# Reading a Nanobody Interface, Mutation by Mutation

The target is a putative hydrolase from Leptospira, and the sequence shown may be one domain of it. The binder is a nanobody, a single-domain antibody fragment, numbered sequentially along the chain.

Target sequence: MLPYQSFVNQLSRDFDAIPDTSETKSGVIFPLFGSKETAEGIILTERAKHLKSHPGQISFPGGVMETSDPNLLVTALREWEEEMGVERTALDILGKLQGLHTRTGFHITPFLAKYDGDFTFSQNKDEVERIILLPFSDLWTRPFYAIQIPGREPNHFAYYFDLPDGLLWGATCEMILRFLKEHSPFDRSPQIVQPNLTKPPYLDPKSL

Starting binder sequence: EVQLVESGGGLVQAGGSLRLSCVASGIGYNLKSMAWYRQPPGNERDWVATILRFTSSPADSVKGRFTVSRDNAKNTLYLQMNSLEPEDTATYYCWDITYSIWGQGTLVTVSS

Predicted starting complex, target first:
């Protein structure tokens, strides 16, 4: 449970700004659900299994900026509508979070939003396998791991949550962890484990 | 079709005040999440202030001097500008965040 008043005044609200980077720019909605006054969890998607990139991964709704998008918030809102089948007016935009640079050459800008609608989404099955409701209680209680990915710099860890809905990792997990560190009392230390796969996701939850 | 029309710009001496208005029109349209941006002559647009359903945020450069507000009954967004400085000279635009709709702008010139 996170009261909106505990963090909303800290957020950037220059929504038209575009990151000064040569990376491929993308925008995602970081959608919170809960009561009128408190955030209780995060709405995520499971990517469709036939997609070429990141099939079956837990991710935020969003995508790559198109030439017709005047800014990344428009990108994120357009992708939200396309993927979730819900109008953007169901979102109250709270602020812009710090962007994330991925190893694959993307810059991801997350837009924190409050979702006030019901959970009867009409998701686009070509892009979204299912909708995932991630309660904050799972982030405090579920197994939380770190690994050092083989061949990467020492002390660079990848972080994982073993959730009921699947493995949360990668850019999505990193954006969630940044949010929790900056805007919540979250202070868990991960269990450091050895990688047991040589390629992504590097950690097989079945072997834990 | 939603339209946003700004007004209230003009010439003002440094230290003075102006209030900008942005009137929204369109069938079924109601103000929700709105912002003010400004474009100084020869420069890119700068963020001025944002108003959301339950909070508002000025940019650091105008904090304490500018206040954004709205009157939902009139579908009108306001920008109260106090203690104006020559660097506040710009064309001021209102913006609907949800649909990315821009007004045509109103010019504010602050003389020293």
């Amino acid at each position: 449970m996170l009261p909106y008043q505990s963090f909303v005044n800290q957020l950037s609200r220059d929504f038209d700004a575009i990151p000064d980077t040569s990376e491929t720019k993308s925008g995602v909605i970081f959608p919170l659900f809960g009561s009128k006054e408190t955030a209780e969890g995060i709405i995520l998607t499971e990517r469709a299994k036939h997609l070429k990139s990141h099939p079956g991964q837990i991710s935020f709704p969003g995508g790559v900026m198109e030439t017709s998008d005047p800014n990344l918030l428009v990108t994120a809102l357009r992708e939200w509508e396309e993927e979730m089948g819900v109008e953007r007016t169901a979102l109250d935009i709270l602020g812009k979070l710090q962007g994330l640079h991925t190893r694959t050459g993307f810059h991801i800008t997350p837009f924190l939003a409050k979702y006030d609608g019901d959970f009867t989404f009409s998701q686009n099955k070509d892009e979204v396998e299912r909708i995932i409701l991630l309660p904050f209680s799972d982030l405090w209680t579920r197994p939380f791991y770190a690994i050092q990915i083989p061949g990467r710099e020492p002390n660079h860890f990848a972080y994982y949550f073993d959730l009921p809905d699947g493995l949360l990792w990668g850019a999505t997990c990193e954006m969630i962890l940044r949010f929790l560190k900056e805007h919540s009392p979250f202070d868990r230390s991960p269990q450091i484990v050895q990688p047991n796969l040589t390629k992504p996701p590097y950690l097989d939850p079945k072997s834990l | 079709e939603v339209q946003l029309v700004e007004s209230g710009g003009g010439l003002v001496q440094a230290g003075g005040s102006l209030r900008l208005s942005c009137v929204a029109s369109g069938i079924g349209y109601n103000l929700k999440s709105m912002a003010w941006y400004r474009q100084p002559p020869g420069n890119e647009r700068d963020w001025v202030a944002t108003i959301l359903r339950f909070t508002s945020s000025p940019a650091d450069s105008v904090k304490g001097r500018f206040t954004v507000s709205r009157d939902n009954a009139k579908n009108t967004l306001y920008l109260q500008m106090n203690s104006l400085e020559p660097e506040d000279t710009a064309t001021y635009y209102c913006w609907d965040i949800t649909y990315s709709i821009w007004g045509q702008g109103t010019l504010v010139t602050v003389s020293s």

All structures and binding effects described here are computed; nothing has been measured.

## The site

The binder faces a mixed surface on the target. One part is the loop Arg13 to Asp16, which combines charge with the aromatic ring of Phe15. Another is the strand Leu91 to Leu94, where greasy residues flank the acidic Asp92. Arg88 and Thr89 lie at a helix end nearby, and Pro70, Asn71 and Val74 form a further edge.

In the starting model, binder CDR1 and CDR2 cover the strand and part of the loop, while CDR3 reaches Phe15, Asn71 and Arg88. Framework residues Tyr37 and Trp47 hydrogen-bond to the Arg13 to Asp16 loop. Each candidate below is compared with the parent, the best design so far, and replaces it only if predicted to bind better.

## 1. Candidate S33N

The mutation is S33N, in CDR1. Binder Ser33 has no lasting contact with the target.

Incorporating S33N is predicted to leave affinity about the same, so the parent stays. Asn33 only grazes target Ile93. One small polar side chain replaces another where little was at stake, which probably explains the result.

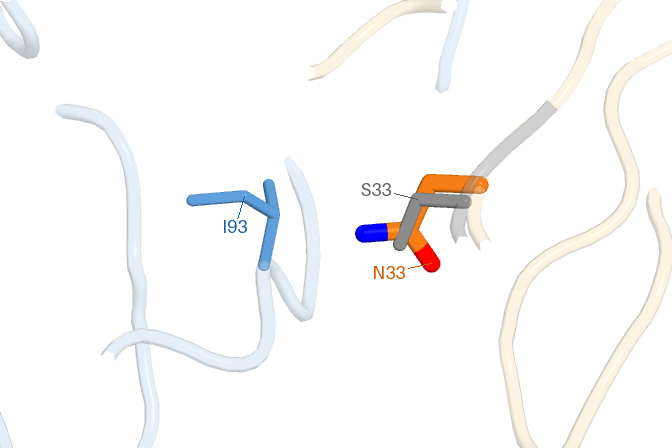
S33N in close-up near target Ile93, with the old side chain gray, the new one orange and the target's residues blue. Dashes in these pictures mark polar contacts in a single prediction; some don't hold up in repeat predictions, and the text doesn't count them.

## 2. Candidate S100R

The mutation is S100R, in CDR3. Binder Ser100 lightly touches target Pro70, Asn71 and Val74.

Swapping in S100R is predicted to leave the binder a far weaker binder of the target, and the parent is kept. The model finds no trustworthy placement for the variant, so its contacts cannot be read. A likely reason is that a long, charged side chain suits this small, partly greasy spot badly.

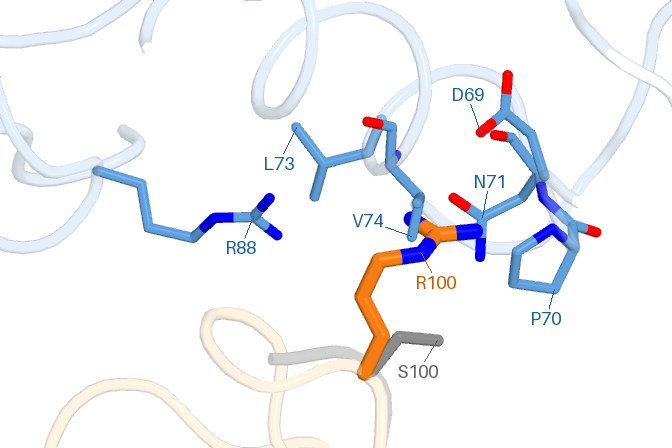
S100R laid onto the earlier design's pose, near target Pro70, Asn71, Val74 and Arg88.

## 3. Candidate Y99F

The mutation is Y99F, in CDR3. Binder Tyr99 packs against target Arg88 and Thr89.

With Y99F, the predicted hold of the binder on the target tightens, and this candidate becomes the parent. Phe99 packs against the same two residues. The lost hydroxyl had no recorded partner, so the gain may come from no longer burying an unsatisfied polar group.

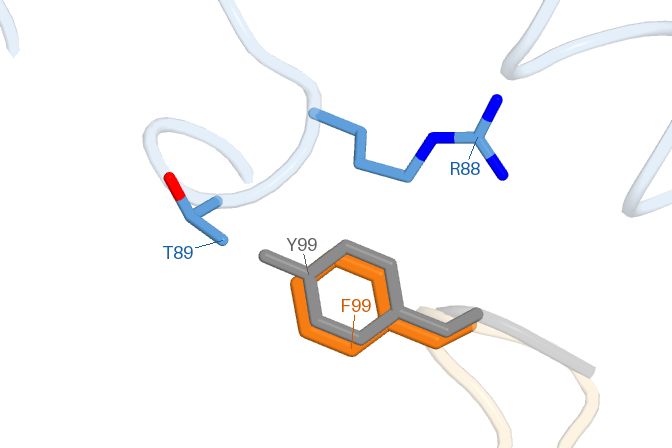
Y99F in close-up, with target Arg88 and Thr89.

## 4. Candidate I97F

The mutation is I97F, in CDR3. Binder Ile97 packs against target Phe15.

With I97F introduced, the predicted affinity of the binder for the target falls sharply, and the parent remains Y99F. No reliable arrangement emerges for the variant. The larger aromatic ring is perhaps too bulky for the space that isoleucine fills.

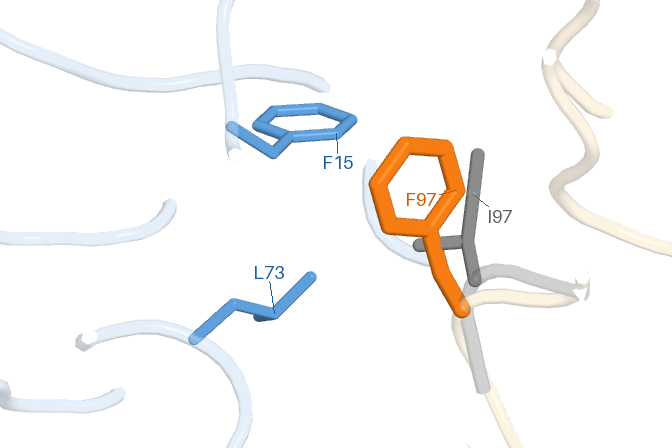
I97F in close-up, with target Phe15 and Leu73.

## 5. Candidate F54S

The mutation is F54S, in CDR2. Binder Phe54 packs against target Leu94.

Applied to the parent, F54S is predicted to disfavor binding, and it is not carried forward. Ser54 makes no lasting contact. The likely cost is the greasy packing on Leu94, which a small polar side chain cannot replace.

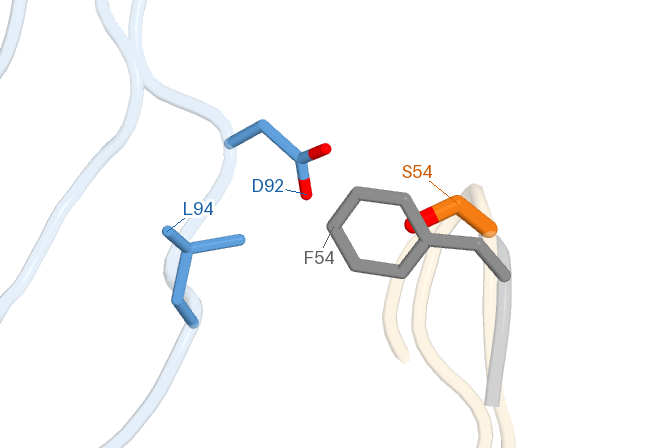
F54S in close-up, with target Asp92 and Leu94.

## 6. Candidate R53S

The mutation is R53S, in CDR2. Binder Arg53 forms salt bridges with target Asp92 and Asp116.

It is binding to the target that is assessed for the R53S variant, and the variant is predicted to bind far more strongly than the parent. It becomes the new parent, carrying Y99F and R53S. Ser53 hydrogen-bonds to Asp92, and binder Lys32 gains a hydrogen bond to the backbone of target Leu91. The contacts do not fully explain so large a gain from losing two salt bridges; perhaps the arginine paid too much to leave water.

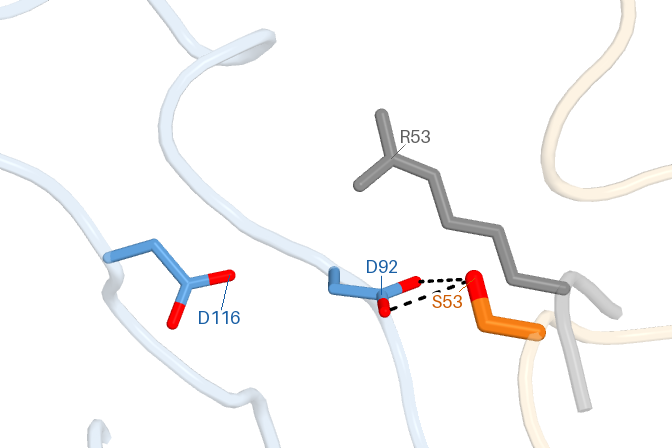
R53S in close-up, with target Asp92 and Asp116.

## 7. Candidate S33N, on the new parent

The mutation S33N returns, now beside Ser53. Binder Ser33 still has no lasting contact with the target.

Incorporating S33N is again predicted not to alter affinity noticeably, and the parent stays. Asn33 brushes target Asp92 and Ile93, while Lys32 loses its hydrogen bond to the backbone of Thr89. The new touches are probably too slight to matter much.

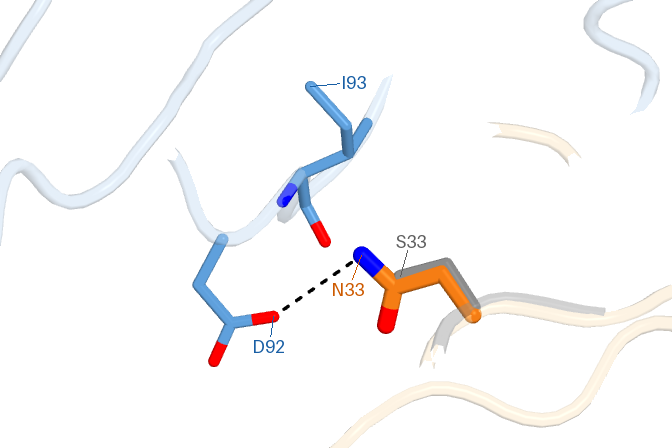
S33N in close-up on the R53S background, with target Asp92 and Ile93.

## 8. Candidate T50S with S57N

Two CDR2 mutations come together, T50S and S57N. Binder Thr50 packs on target Arg13 and hydrogen-bonds to its backbone, and binder Ser57 also hydrogen-bonds to Arg13.

Swapping in T50S and S57N is predicted to leave the binder a much weaker binder of the target, so the parent stands. Both new residues only graze Arg13, and binder Trp95 loses its packing on Asn71. The weakened grip on Arg13 is a plausible cause, but the pair cannot be separated.

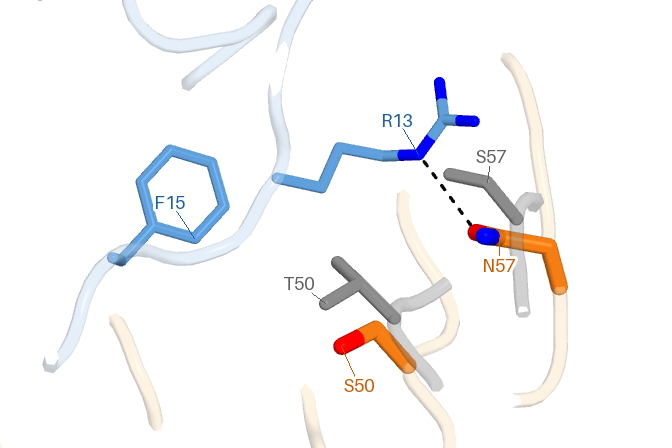
T50S and S57N in close-up, with target Arg13 and Phe15.

## 9. Candidate S57V

The mutation is S57V, in CDR2. Binder Ser57 hydrogen-bonds to target Arg13.

With S57V, the predicted hold of the binder on the target loosens, and the parent is unchanged. Val57 packs on target Val8, Asn9 and Arg13. Lys32 gains a salt bridge with Asp116, and Ser33 gains hydrogen bonds to Asp92 and the backbone of Ile93. Against this, Lys32 loses the backbone of Leu91, and Tyr37 loses hydrogen bonds to Asp14 and the backbone of Phe15. Those losses may outweigh the gains.

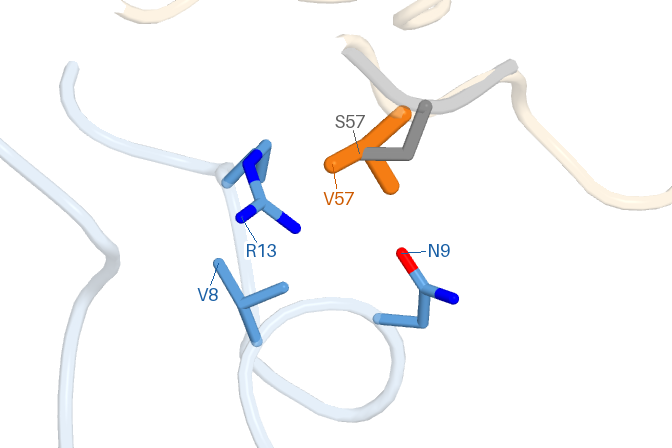
S57V in close-up, the old binder laid onto the new pose, with target Val8, Asn9 and Arg13.

## 10. Candidate S100P

The mutation is S100P, in CDR3. Binder Ser100 lightly touches target Pro70, Asn71 and Val74.

With S100P introduced, the predicted affinity of the binder for the target drops steeply, and the parent is retained. Pro100 still brushes Pro70 and Val74, and Ile97 gains packing on Leu73 and Ile93, but Thr98 no longer packs on Arg88. Proline stiffens a chain, so the loop may be held in a less suitable shape.

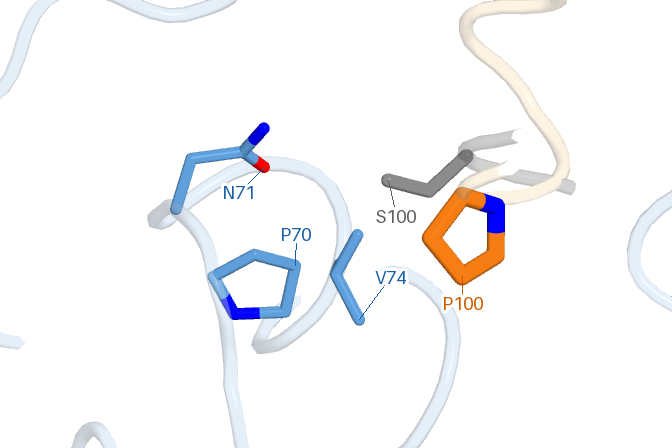
S100P in close-up, with target Pro70, Asn71 and Val74.

## 11. Candidate K32D with L52F

This candidate joins K32D in CDR1 to L52F in CDR2. Binder Lys32 hydrogen-bonds to the backbone of target Thr89 and Leu91 and packs on Asp92; binder Leu52 packs on Arg13 and Leu94.

Applied to the parent, K32D with L52F is predicted to disfavor binding strongly, and neither mutation is kept. The model offers no dependable arrangement. An acidic residue placed near Asp92 should be repelled, which may contribute, but the share of each mutation is unknown.

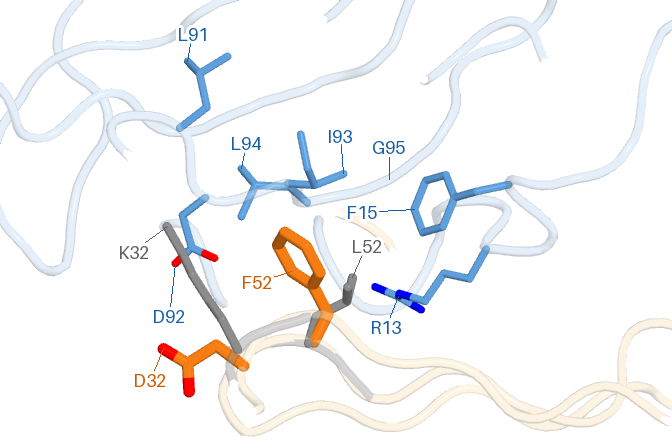
K32D and L52F laid onto the earlier design's pose, near target Arg13, Phe15, Asp92 and Leu94.

## 12. Candidate I97L

The mutation is I97L, in CDR3. Binder Ile97 packs on target Phe15.

It is binding to the target that is assessed for the I97L variant, and the variant is predicted to bind more strongly than the parent. It becomes the parent, adding I97L to Y99F and R53S. Leu97 packs on Phe15, Leu73 and Ile93. Elsewhere Ser33 reaches Ile93, Phe54 reaches Gln5 and Thr98 reaches Thr89, though Phe99 gives up Arg88. The wider greasy contact of a similarly sized side chain probably helps.

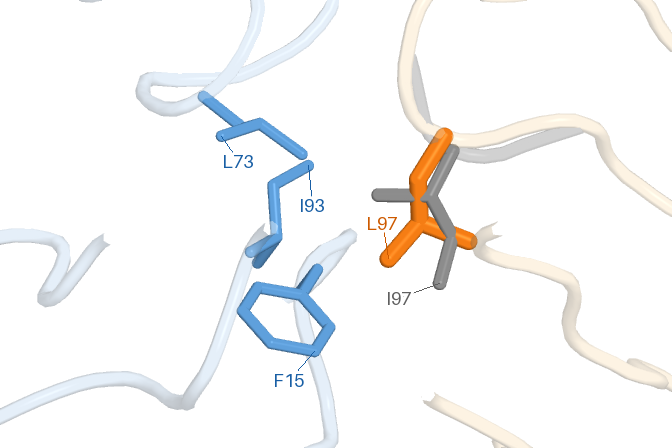
I97L in close-up, with target Phe15, Leu73 and Ile93.

## 13. Candidate L52S

The mutation is L52S, in CDR2. Binder Leu52 packs on target Arg13, Phe15 and Leu94.

Incorporating L52S is predicted to reduce affinity greatly, and the parent stays. Ser52 merely skims Ile93. Lys32 gains a salt bridge with Asp116 but loses the backbone of Leu91, and Thr50 loses Phe15. The missing greasy side chain is the likeliest cause, and the new polar contacts do not make up for it.

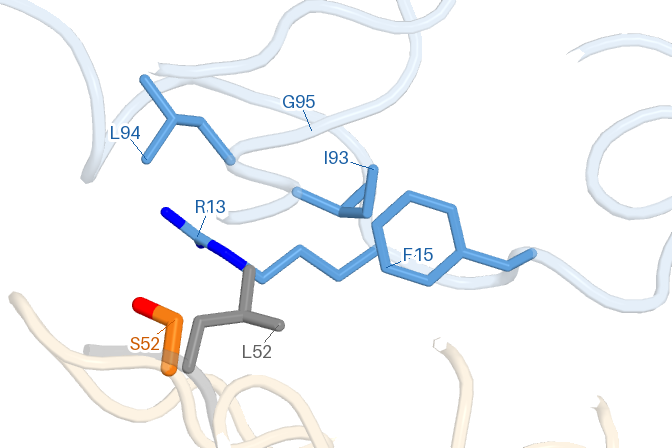
L52S in close-up, with target Arg13, Phe15, Ile93 and Leu94.

## 14. Candidate T50Y with L52A

Two CDR2 mutations are combined, T50Y and L52A. Binder Thr50 packs on target Arg13 and Phe15 and hydrogen-bonds to the backbone of Arg13; binder Leu52 packs on Arg13, Phe15 and Leu94.

Swapping in T50Y and L52A is predicted to leave the binder a weaker binder of the target, and the parent holds its place. Tyr50 packs on Arg13, Phe15 and Leu94 and hydrogen-bonds to the backbone of Ile93, while Ala52 hardly meets the strand. Tyr37 loses hydrogen bonds to Asp14 and the backbone of Asp16, and Arg45 loses its salt bridge with Asp16. The large tyrosine may not make good these losses, though the two mutations remain entangled.

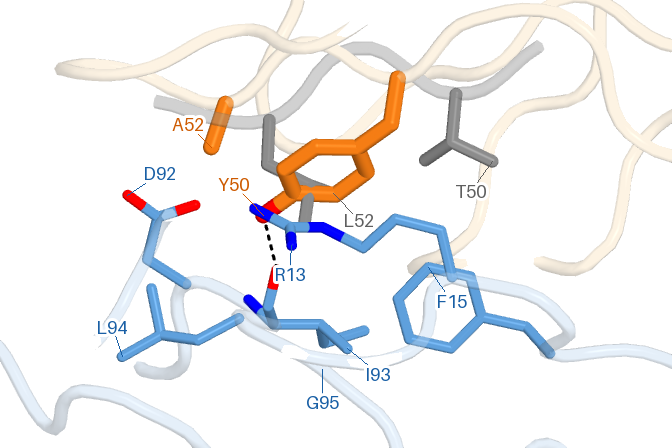
T50Y and L52A in close-up, with target Arg13, Phe15, Ile93 and Leu94.

## 15. Candidate S57G with S100N

This candidate pairs S57G in CDR2 with S100N in CDR3. Binder Ser57 packs on and hydrogen-bonds to target Arg13, and binder Ser100 lightly touches Pro70 and Val74.

With S57G and S100N, the predicted hold of the binder on the target tightens, and both mutations enter the parent. Gly57 barely meets Arg13, and Leu52 no longer packs on it, but Asn100 now packs on Val74. That fuller contact may help, yet the contacts do not settle which mutation matters.

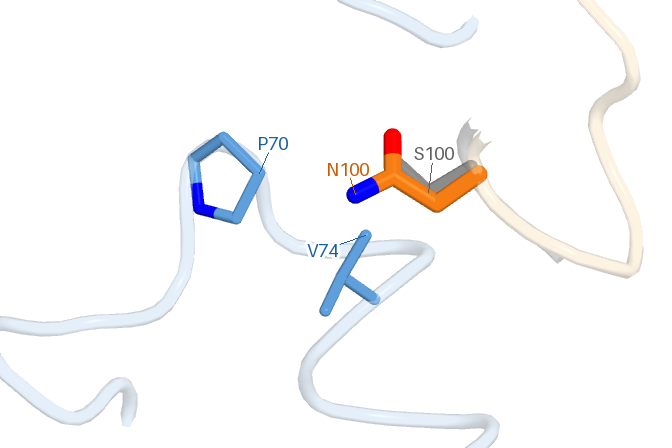
S100N in close-up, with target Pro70 and Val74.

## 16. Candidate F54P

The mutation is F54P, in CDR2. Binder Phe54 now packs on target Tyr4, Gln5, Val8, Leu94 and Lys114, and its backbone hydrogen-bonds to Gln5.

With F54P introduced, the predicted affinity of the binder for the target falls sharply, and the parent is kept. Pro54 has no lasting contact. Lys32 gains a salt bridge with Asp92, and Leu52 and Asp60 pack on Arg13, but the broad greasy contact of Phe54 is gone, which probably dominates.

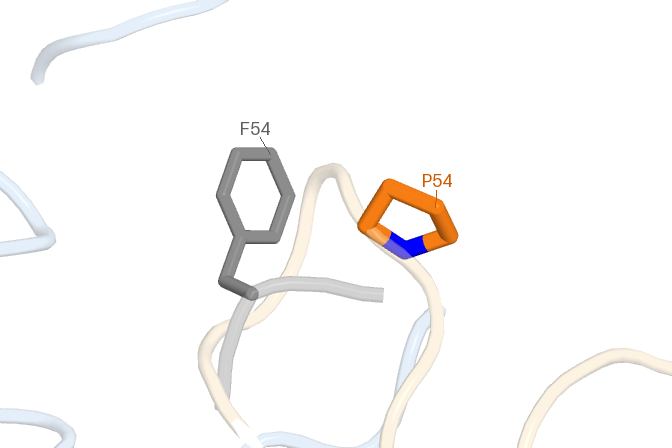
F54P in close-up, the old binder laid onto the new pose, with no target residue close enough to be drawn.

## 17. Candidate F54L

The mutation is F54L, in CDR2. Binder Phe54 has the same contacts as before, with target Tyr4, Gln5, Val8, Leu94 and Lys114.

Applied to the parent, F54L is predicted to be roughly binding-neutral, and the parent is not replaced. Leu54 keeps its packing on Tyr4 and Leu94 and the backbone hydrogen bond to Gln5, but Ser33 loses Ile93. A greasy side chain of fair size, aromatic or not, appears to be enough here.

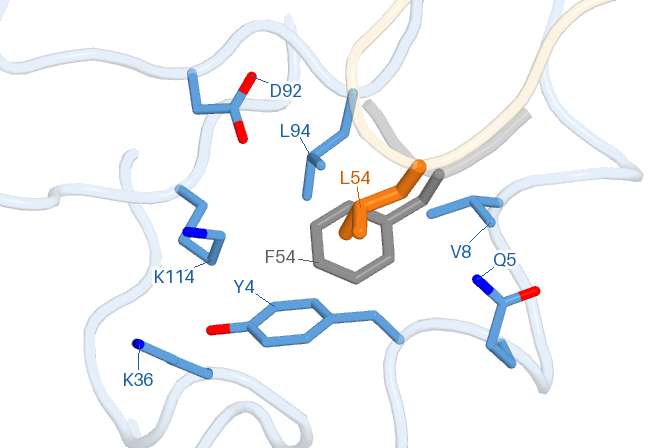
F54L in close-up, with target Tyr4, Gln5, Val8, Leu94 and Lys114.

## The best design

The overall best is the parent from candidate 15, carrying R53S, S57G, I97L, Y99F and S100N. It is predicted to bind far more strongly than the starting design.

Final binder sequence: EVQLVESGGGLVQAGGSLRLSCVASGIGYNLKSMAWYRQPPGNERDWVATILSFTSGPADSVKGRFTVSRDNAKNTLYLQMNSLEPEDTATYYCWDLTFNIWGQGTLVTVSS

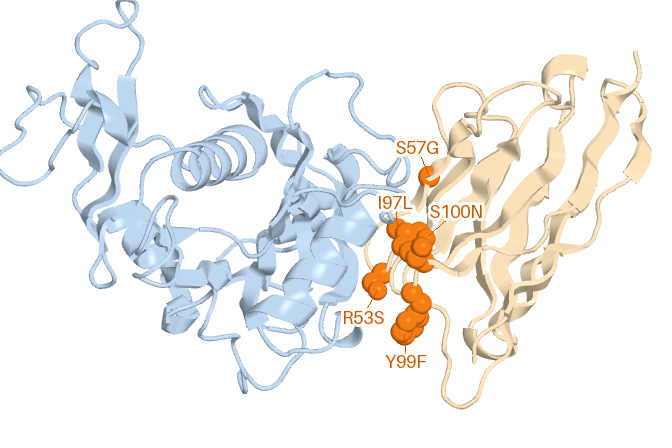
The whole final complex, with the target pale blue, the binder pale orange and the side chains that differ from the start shown as orange spheres.

## What this target wants from a binder

The predictions favor a greasy center in CDR2. Position 52 wants leucine: serine costs a great deal, and alanine and phenylalanine appear only in weaker pairs. Position 54 wants a sizeable greasy side chain. Phenylalanine and leucine rank alike, while serine and proline lose the contact.

In CDR3, position 97 favors leucine, which spans Phe15, Leu73 and Ile93; phenylalanine there is predicted to be much worse. Position 99 favors phenylalanine over tyrosine. Position 100 does poorly with arginine or proline, while asparagine is promising but was tested only alongside S57G.

Polar contacts matter where they fit. Position 53 favors a short serine beside Asp92 over a long arginine, despite the arginine's salt bridges. Lys32 suits the nearby backbone and Asp92, and reversing its charge looks unwise, though that was tried only together with L52F. Thr50 holds Arg13, and both of its replacements came in weaker pairs. Position 57 disfavors valine and may accept glycine, while position 33 tolerates serine or asparagine.

Tyr37, Trp47, Trp95 and Trp102 also line the final interface, mostly along the Arg13 to Asp16 loop. They were never varied, so keeping them is the cautious choice rather than a tested one. Above all, the predictions warn against trading greasy contacts at 52 and 54 for small polar ones, and against bulk at 97 or a long charge at 100.